The target is a four-helix bundle protein from Acidobacteriota. Its binding site runs along the helices and onto the C-terminal tail, mixing nonpolar side chains with polar and basic ones.

The target has the sequence MAAPELLERTHVFALAVLRFCRRLPHSPEAREAAAQLRRAANSVRSNYRAARRGRSRAEFQAKLGIVFEEADECAGWLEYLRDGNIRHDPALVEEARALARIFAKAVKTTRANTIRLRNLPSS

The starting design, a 69-residue minibinder that meets it with two helices, has the sequence SYKEELKRLKKEIVKILDKADPVHLMVVALAESGKNPEMLEKLEKEYEKLNKRVDEIEKEYYETWKKSQ

Predicted complex (target, then binder):
Amino acid sequence: MAAPELLERTHVFALAVLRFCRRLPHSPEAREAAAQLRRAANSVRSNYRAARRGRSRAEFQAKLGIVFEEADECAGWLEYLRDGNIRHDPALVEEARALARIFAKAVKTTRANTIRLRNLPSS
Amino acid sequence: SYKEELKRLKKEIVKILDKADPVHLMVVALAESGKNPEMLEKLEKEYEKLNKRVDEIEKEYYETWKKSQ
């Protein structure tokens, strides 16, 4: 069972991304980045919720993998917008990166435990 | 039979790891934030306890497997 703190944290993150996107200019490049960023952030939220509902190791692992990838994508889009001089939110960039680090470590451990199980000799 | 005992032990390891993986996620999240050190310590101890249980059962698994050879 995943911690309630992460359920709220990923929800709050997705909302912060939504608010950040509302402040972006309406240029075509900013609109495209906003669409991708909103999709990725909502995917972080929704796939973490799904991981909590998972009833197997495989489902839990798969959903956490997606959460990691989408958090990393959020960081990428936020950095793209910063480096493109469109808009920068340093706290939001750091939160996206923190979430990516958390879920990367969780995926690594879950995979290691799956391998540990597979390596048990059979009779 | 040894085959039935190995199956039982592996199922028990899976059960404990299913508990341990979410606990580890909570540990990593709290450690990353630097917040709530009391909860972090509690969860670290729980994770260690779960890992020790897996190690013990895994040892029993290998001993049982050796007998079945």
């Amino acid at each position: 069972m995943a911690a309630p703190e992460l359920l709220e944290r990923t929800h709050v993150f997705a909302l912060a991304v939504l608010r950040f996107c509302r402040r972006l200019p309406h240029s075509p490049e900013a609109r495209e980045a906003a669409a991708q960023l909103r999709r990725a952030a909502n995917s972080v939220r929704s796939n973490y919720r799904a991981a909590r509902r998972g009833r197997s190791r495989a489902e839990f692992q798969a959903k956490l993998g997606i959460v990691f990838e989408e958090a990393d994508e959020c960081a990428g889009w936020l950095e793209y917008l910063r480096d493109g001089n469109i808009r920068h939110d340093p706290a939001l960039v750091e939160e996206a990166r923190a979430l990516a680090r958390i879920f990367a470590k969780a995926v690594k451990t879950t995979r290691a435990n799956t391998i540990r199980l597979r390596n048990l000799p059979s009779s | 039979s040894y085959k039935e005992e190995l199956k039982r032990l592996k199922k028990e390891i899976v059960k404990i790891l299913d508990k341990a993986d979410p606990v580890h996620l909570m540990v990593v999240a709290l450690a990353e934030s630097g917040k709530n050190p009391e909860m972090l310590e509690k969860l670290e101890k729980e994770y260690e306890k779960l890992n020790k249980r897996v190690d013990e059962i895994e040892k029993e698994y290998y001993e049982t497997w050796k007998k079945s050879q």

All structures and effects on binding described here come from computation, and none has been measured. Each design carries one or more replacements in the binder and is compared with the incumbent, the best design up to that point.

The first design, D21W, replaces an aspartate in the binder's first helix that forms a salt bridge with target R57, hydrogen-bonds to target N113 and rests against target T110. It comes out far behind in the prediction. Tryptophan lies against target F60 but makes none of the former contacts, suggesting that aromatic packing is a poor exchange for these polar interactions.

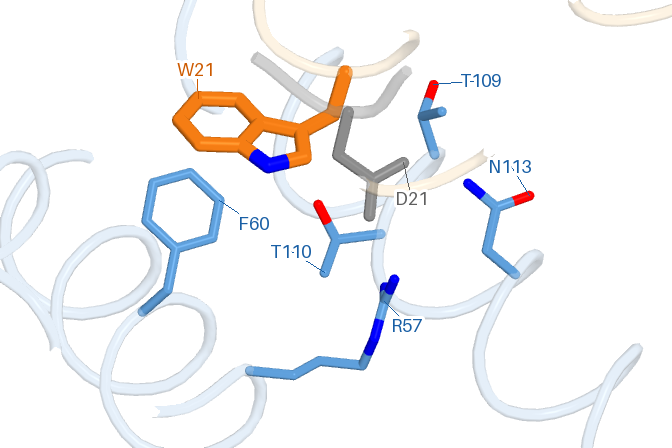
D21W is shown with target R57, F60, T110 and N113, with the old side chain in gray, the new one in orange and target residues in blue. Dashes in these pictures mark polar contacts in a single prediction; the text goes by what most predictions agree on, which may be fewer bonds.

L30M alters a first-helix leucine that only grazes target E5. The replacement is predicted to be tolerated without benefit, and the incumbent stays. Methionine grazes the same residue, so the position seems too peripheral for this exchange to matter.

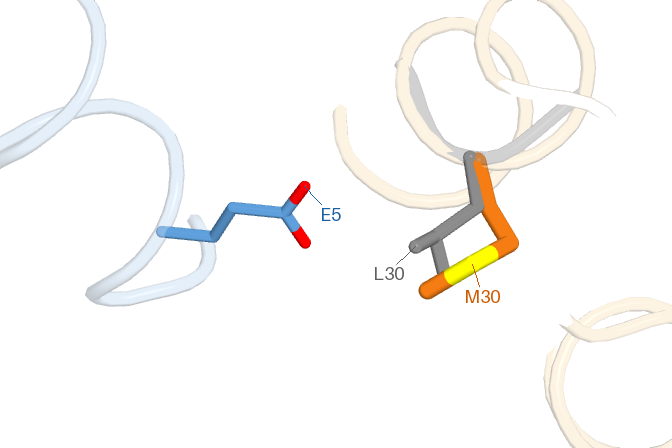
L30M is shown beside target E5.

The next design combines L17A and S33N in the first helix, where the leucine lies against target N113 and L117 and the serine brushes target E5 and R9. The pair is predicted to impair binding severely. Asparagine remains marginal, while alanine touches target R57 in place of the leucine's partners, and binder D21 loses its hydrogen bond to target N113. Lost packing is a plausible cause, although this design cannot separate the replacements.

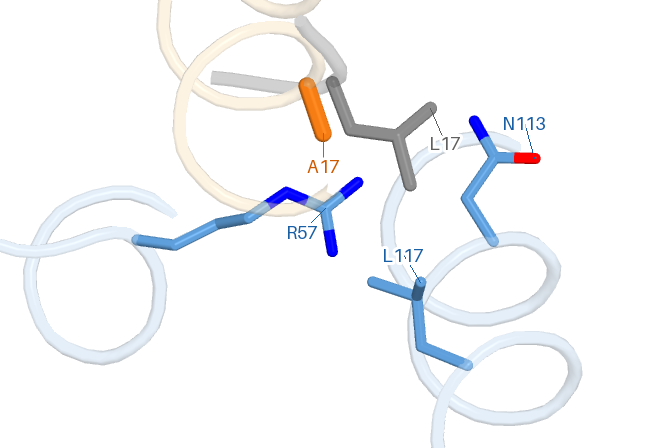
L17A is shown with target R57, N113 and L117.

V14A shortens a first-helix valine that contacts target L117. This design comes out ahead in the prediction and becomes the incumbent. Alanine keeps the contact, the backbone of binder L17 gains a hydrogen bond to target R57, and binder D21 now meets target F60. The smaller side chain may let the helix settle more favorably against the target.

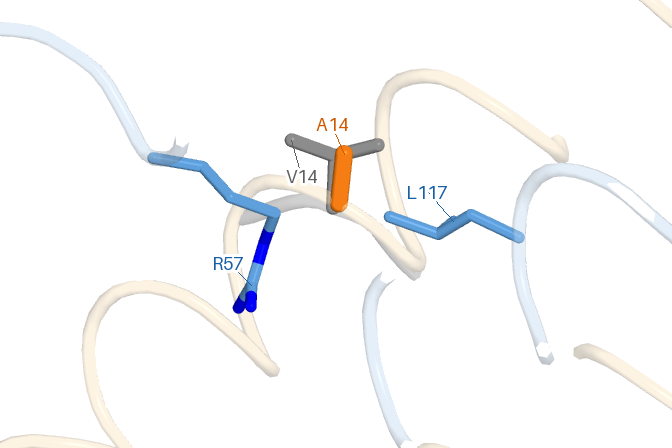
V14A is shown with target R57 and L117.

With A14 carried forward, V28A trims a valine farther along the helix that sits against target I102 and K105. Predicted binding is essentially unchanged, and the replacement is not kept. Alanine reaches both residues, which suggests that valine's extra methyl groups are dispensable.

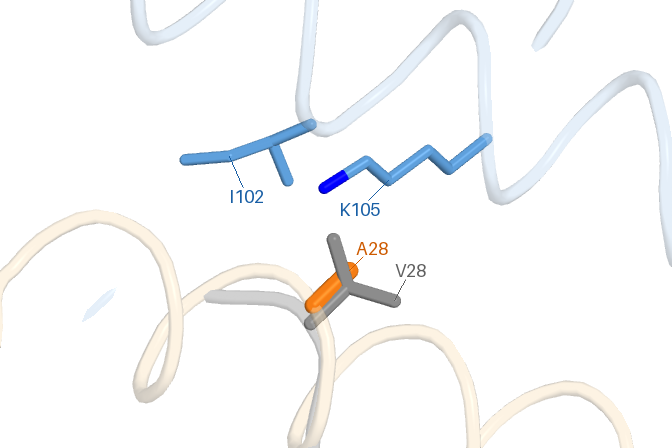
V28A is shown against target I102 and K105.

In the second helix, Y61F removes the hydroxyl from a tyrosine that contacts target L120 and P121 and hydrogen-bonds to the latter's backbone. The design comes out level in the prediction, leaving the incumbent in place. Phenylalanine preserves the packing without the hydrogen bond, so that bond appears to contribute little.

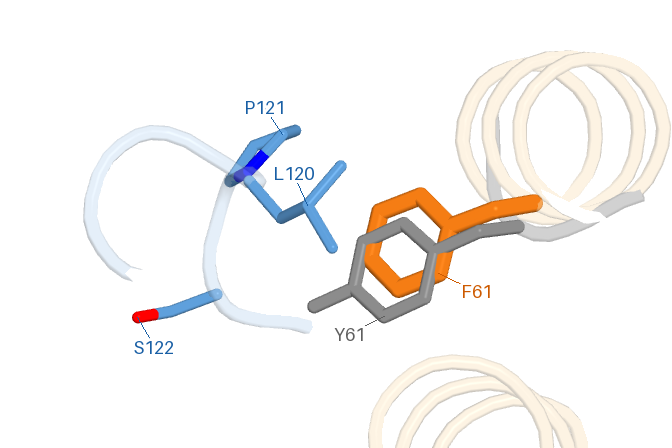
Y61F is shown with target L120, P121 and S122.

I13T and D21N together change a first-helix isoleucine touching target L117 and the aspartate paired with target R57. They are predicted to destabilize the complex. Threonine still touches target L117, and asparagine retains target F60, T110 and N113 as partners, but target R57 loses both this salt bridge and its hydrogen bond to the backbone of binder L17. The missing charge is a likely cause, though the more polar threonine may share responsibility.

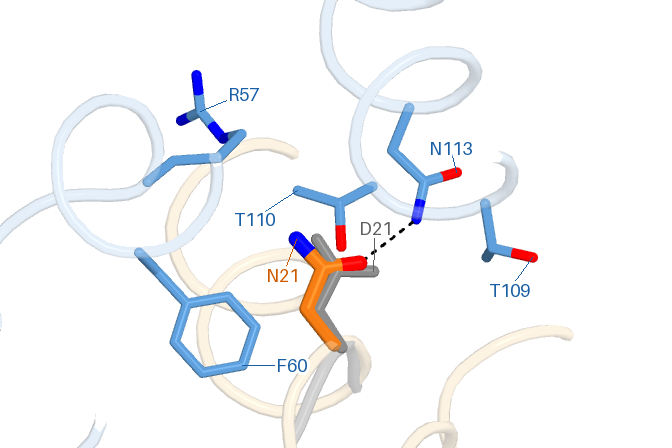
D21N is shown among target R57, F60, T110 and N113.

M26F places a ring where a first-helix methionine meets the target's N-terminal M1, A2 and A3. It is predicted to be tolerated, with no gain to justify keeping it. Phenylalanine contacts target A3 and L6, apparently trading one nonpolar patch for a comparable one.

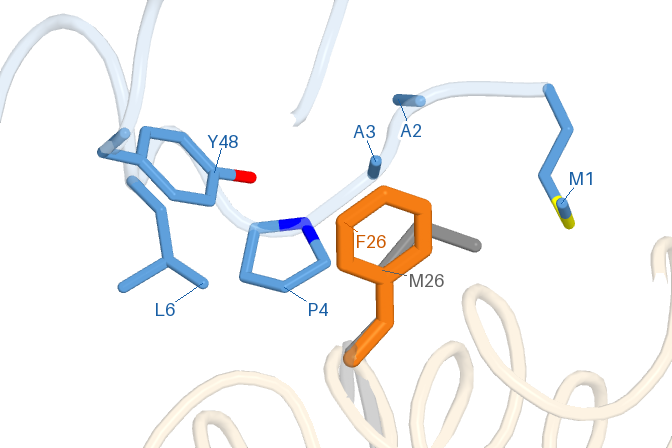
M26F is shown with target M1, A2, A3 and L6.

The following design joins D18W, at a first-helix aspartate salt-bridged to target R57, with Y61M, at the tyrosine against target L120 and P121. It comes out behind in the prediction. Tryptophan spreads over target S56, R57 and F60 without the salt bridge, while methionine keeps the tail packing without the hydrogen bond. Binder L17 also loses its hold on target R57 and L117. Disruption around the arginine may explain the result, but neither replacement is tested alone.

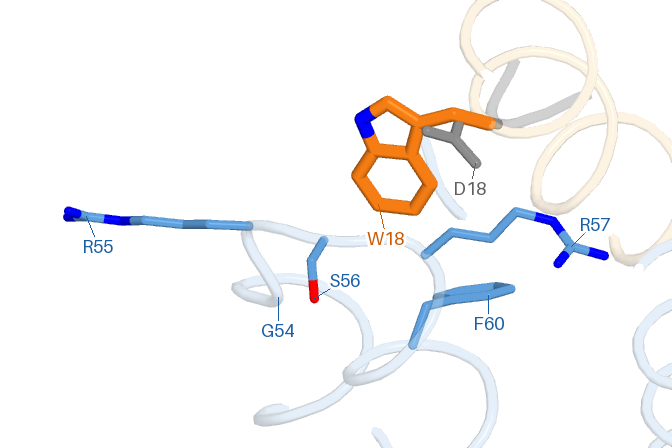
D18W is shown with target S56, R57 and F60.

P22M and E32Q both lie in the first helix. The proline touches target F60, while the glutamate contacts target I102 and forms salt bridges with target R101 and K105. The combination is predicted to improve binding, and both replacements join A14 in the new incumbent. Methionine reaches target R52 as well as F60. Glutamine gives up the salt bridges, hydrogen-bonds to target R9 and lies against target A98 and I102. Either the extended packing or the new hydrogen bond could be responsible, or both.

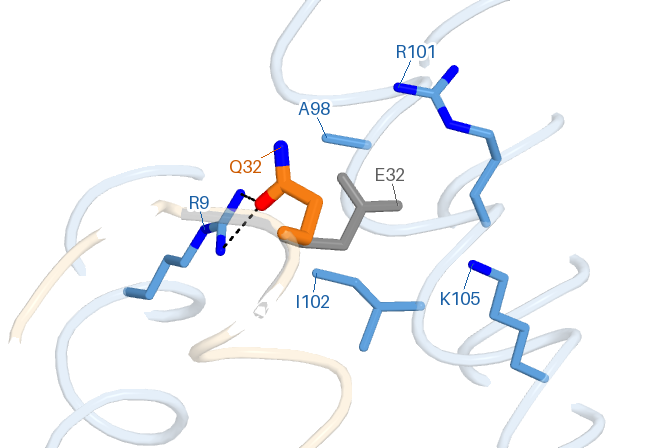
E32Q is shown with target R9, A98, R101, I102 and K105.

D21P substitutes proline for the aspartate that engages target R57, T110 and N113. The replacement is predicted to be highly damaging. Proline touches target F60 and T110, but the salt bridge and hydrogen bond disappear, as does the bond from the backbone of binder L17 to target R57. These polar losses probably dominate, and proline may also strain the helix.

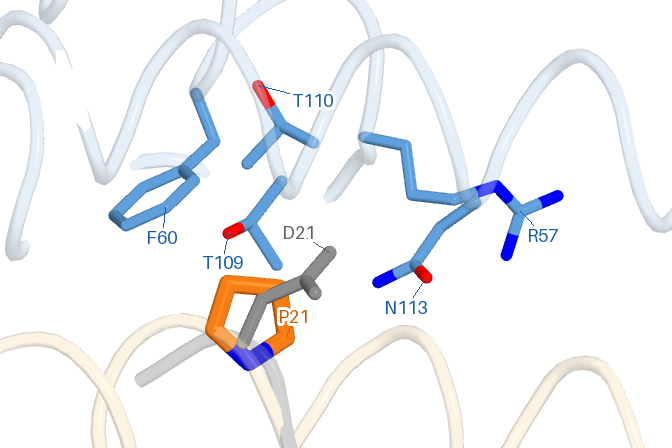
D21P is shown among target R57, F60, T110 and N113.

M26L exchanges the methionine, which now contacts target A2 and A3, for a branched side chain. The prediction barely moves, and the incumbent stands. Leucine keeps target A3, while binder M39 picks up target A2 and the backbone of binder A29 hydrogen-bonds to target R9. The position seems to accommodate nonpolar side chains of various shapes.

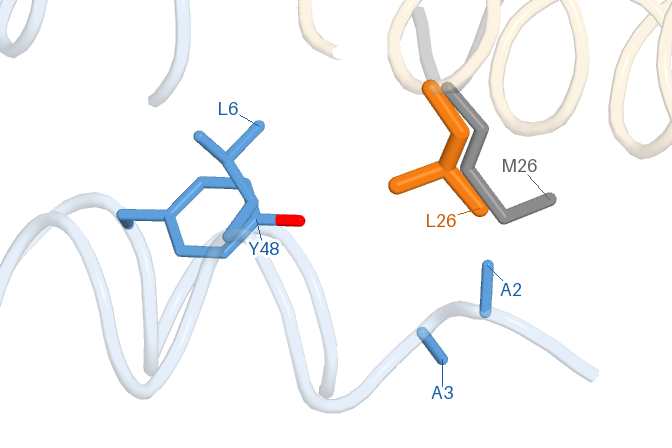
M26L is shown with target A2, A3, L6 and Y48.

L6M in the first helix and Y62F in the second both face the target's tail, where the leucine touches S123 and the tyrosine touches L120 and P121. Together they are predicted to leave binding about the same, and neither is retained. Methionine meets target S122 and S123, whereas phenylalanine makes no persistent contact. Either these contacts matter little or a gain offsets a loss.

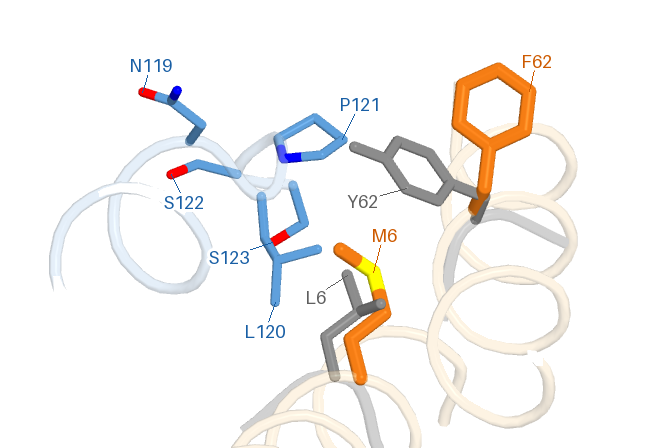
Y62F and L6M are shown along target N119 to S123.

D21R and M22F change first-helix neighbors, the aspartate that engages target R57, T110 and N113 and the methionine against target R52 and F60. The design is predicted to destabilize the complex greatly. Phenylalanine keeps the methionine's partners, but arginine, resting on target F60, loses the aspartate's interactions and brings a positive charge close to target R57. Charge repulsion is a reasonable inference, although a cost from M22F cannot be excluded.

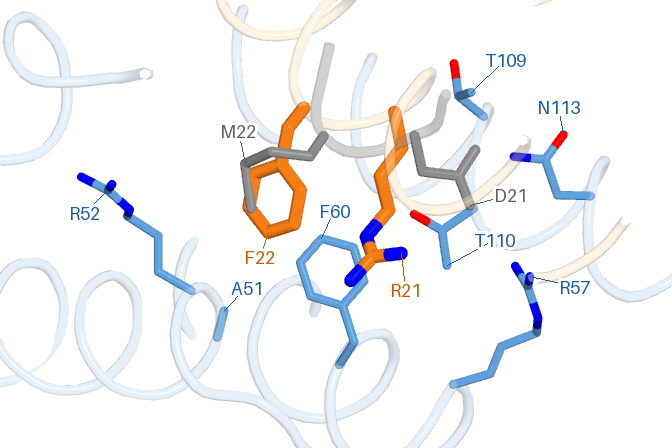
D21R and M22F are shown with target R52, R57, F60, T110 and N113.

E38A removes a second-helix glutamate that has no lasting contact with the target. It is predicted to be neutral and is not adopted. Alanine likewise stays clear of the target, as expected for a position outside the interface.

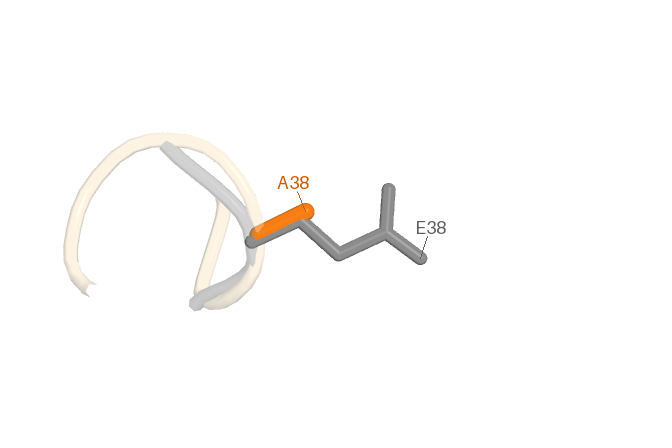
E38A is shown with no target residue near enough to draw.

L17A, now made alone, shortens the leucine whose side chain lies against target N113 and L117 and whose backbone hydrogen-bonds to target R57. It is predicted to impair binding. Alanine keeps the backbone bond and the contact with target N113 but no longer reaches target L117, which supports a role for leucine's nonpolar bulk. The setback is smaller than when S33N accompanies it, but the incumbents also differ, so the gap cannot be assigned to S33N.

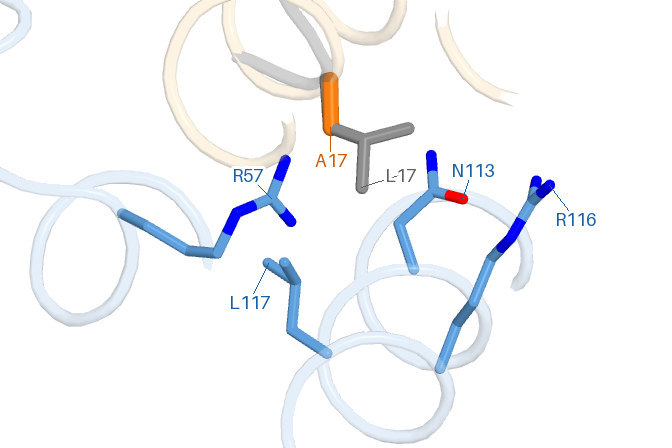
L17A is shown with target R57, N113, R116 and L117.

The best design overall carries V14A, P22M and E32Q. It comes out far ahead of the starting design in the prediction, and its interface is modelled with confidence.

Its sequence is SYKEELKRLKKEIAKILDKADMVHLMVVALAQSGKNPEMLEKLEKEYEKLNKRVDEIEKEYYETWKKSQ

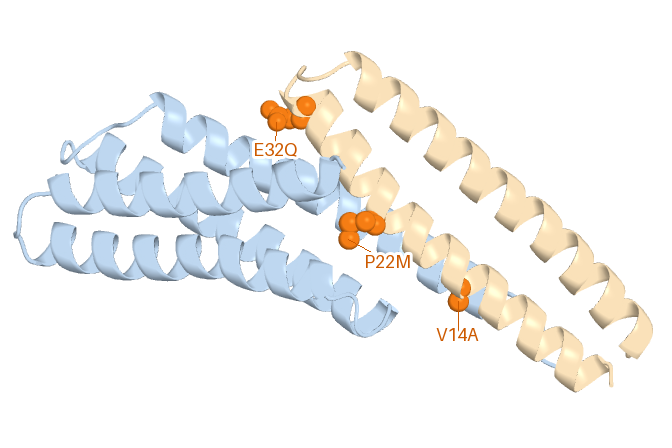
The final complex is shown with the target in pale blue, the binder in pale orange and the side chains that differ from the start as orange spheres.

Against this target, the predictions most clearly favor an aspartate at binder position 21, where a short, negatively charged side chain can pair with target R57 and hydrogen-bond to target N113. Every design that replaces it falls behind. Nearby, they favor a leucine at 17 that reaches target L117 and a small alanine at 14. Aspartate at 18, and methionine at 22 with glutamine at 32, are also preferred, although the evidence for these comes only from paired replacements.

The rest of the modelled interface includes binder L25 against target L6, Y48, F103 and A106, binder D55 and E58 paired with target R116, and binder W65 on the tail, none of which is varied here. There is latitude for other nonpolar side chains at binder positions 26, 28 and 30, and for phenylalanine at 61. The predictions argue against shortening the leucine at 17, placing proline or bulk at 21 and, probably, removing or reversing the negative charge that faces target R57.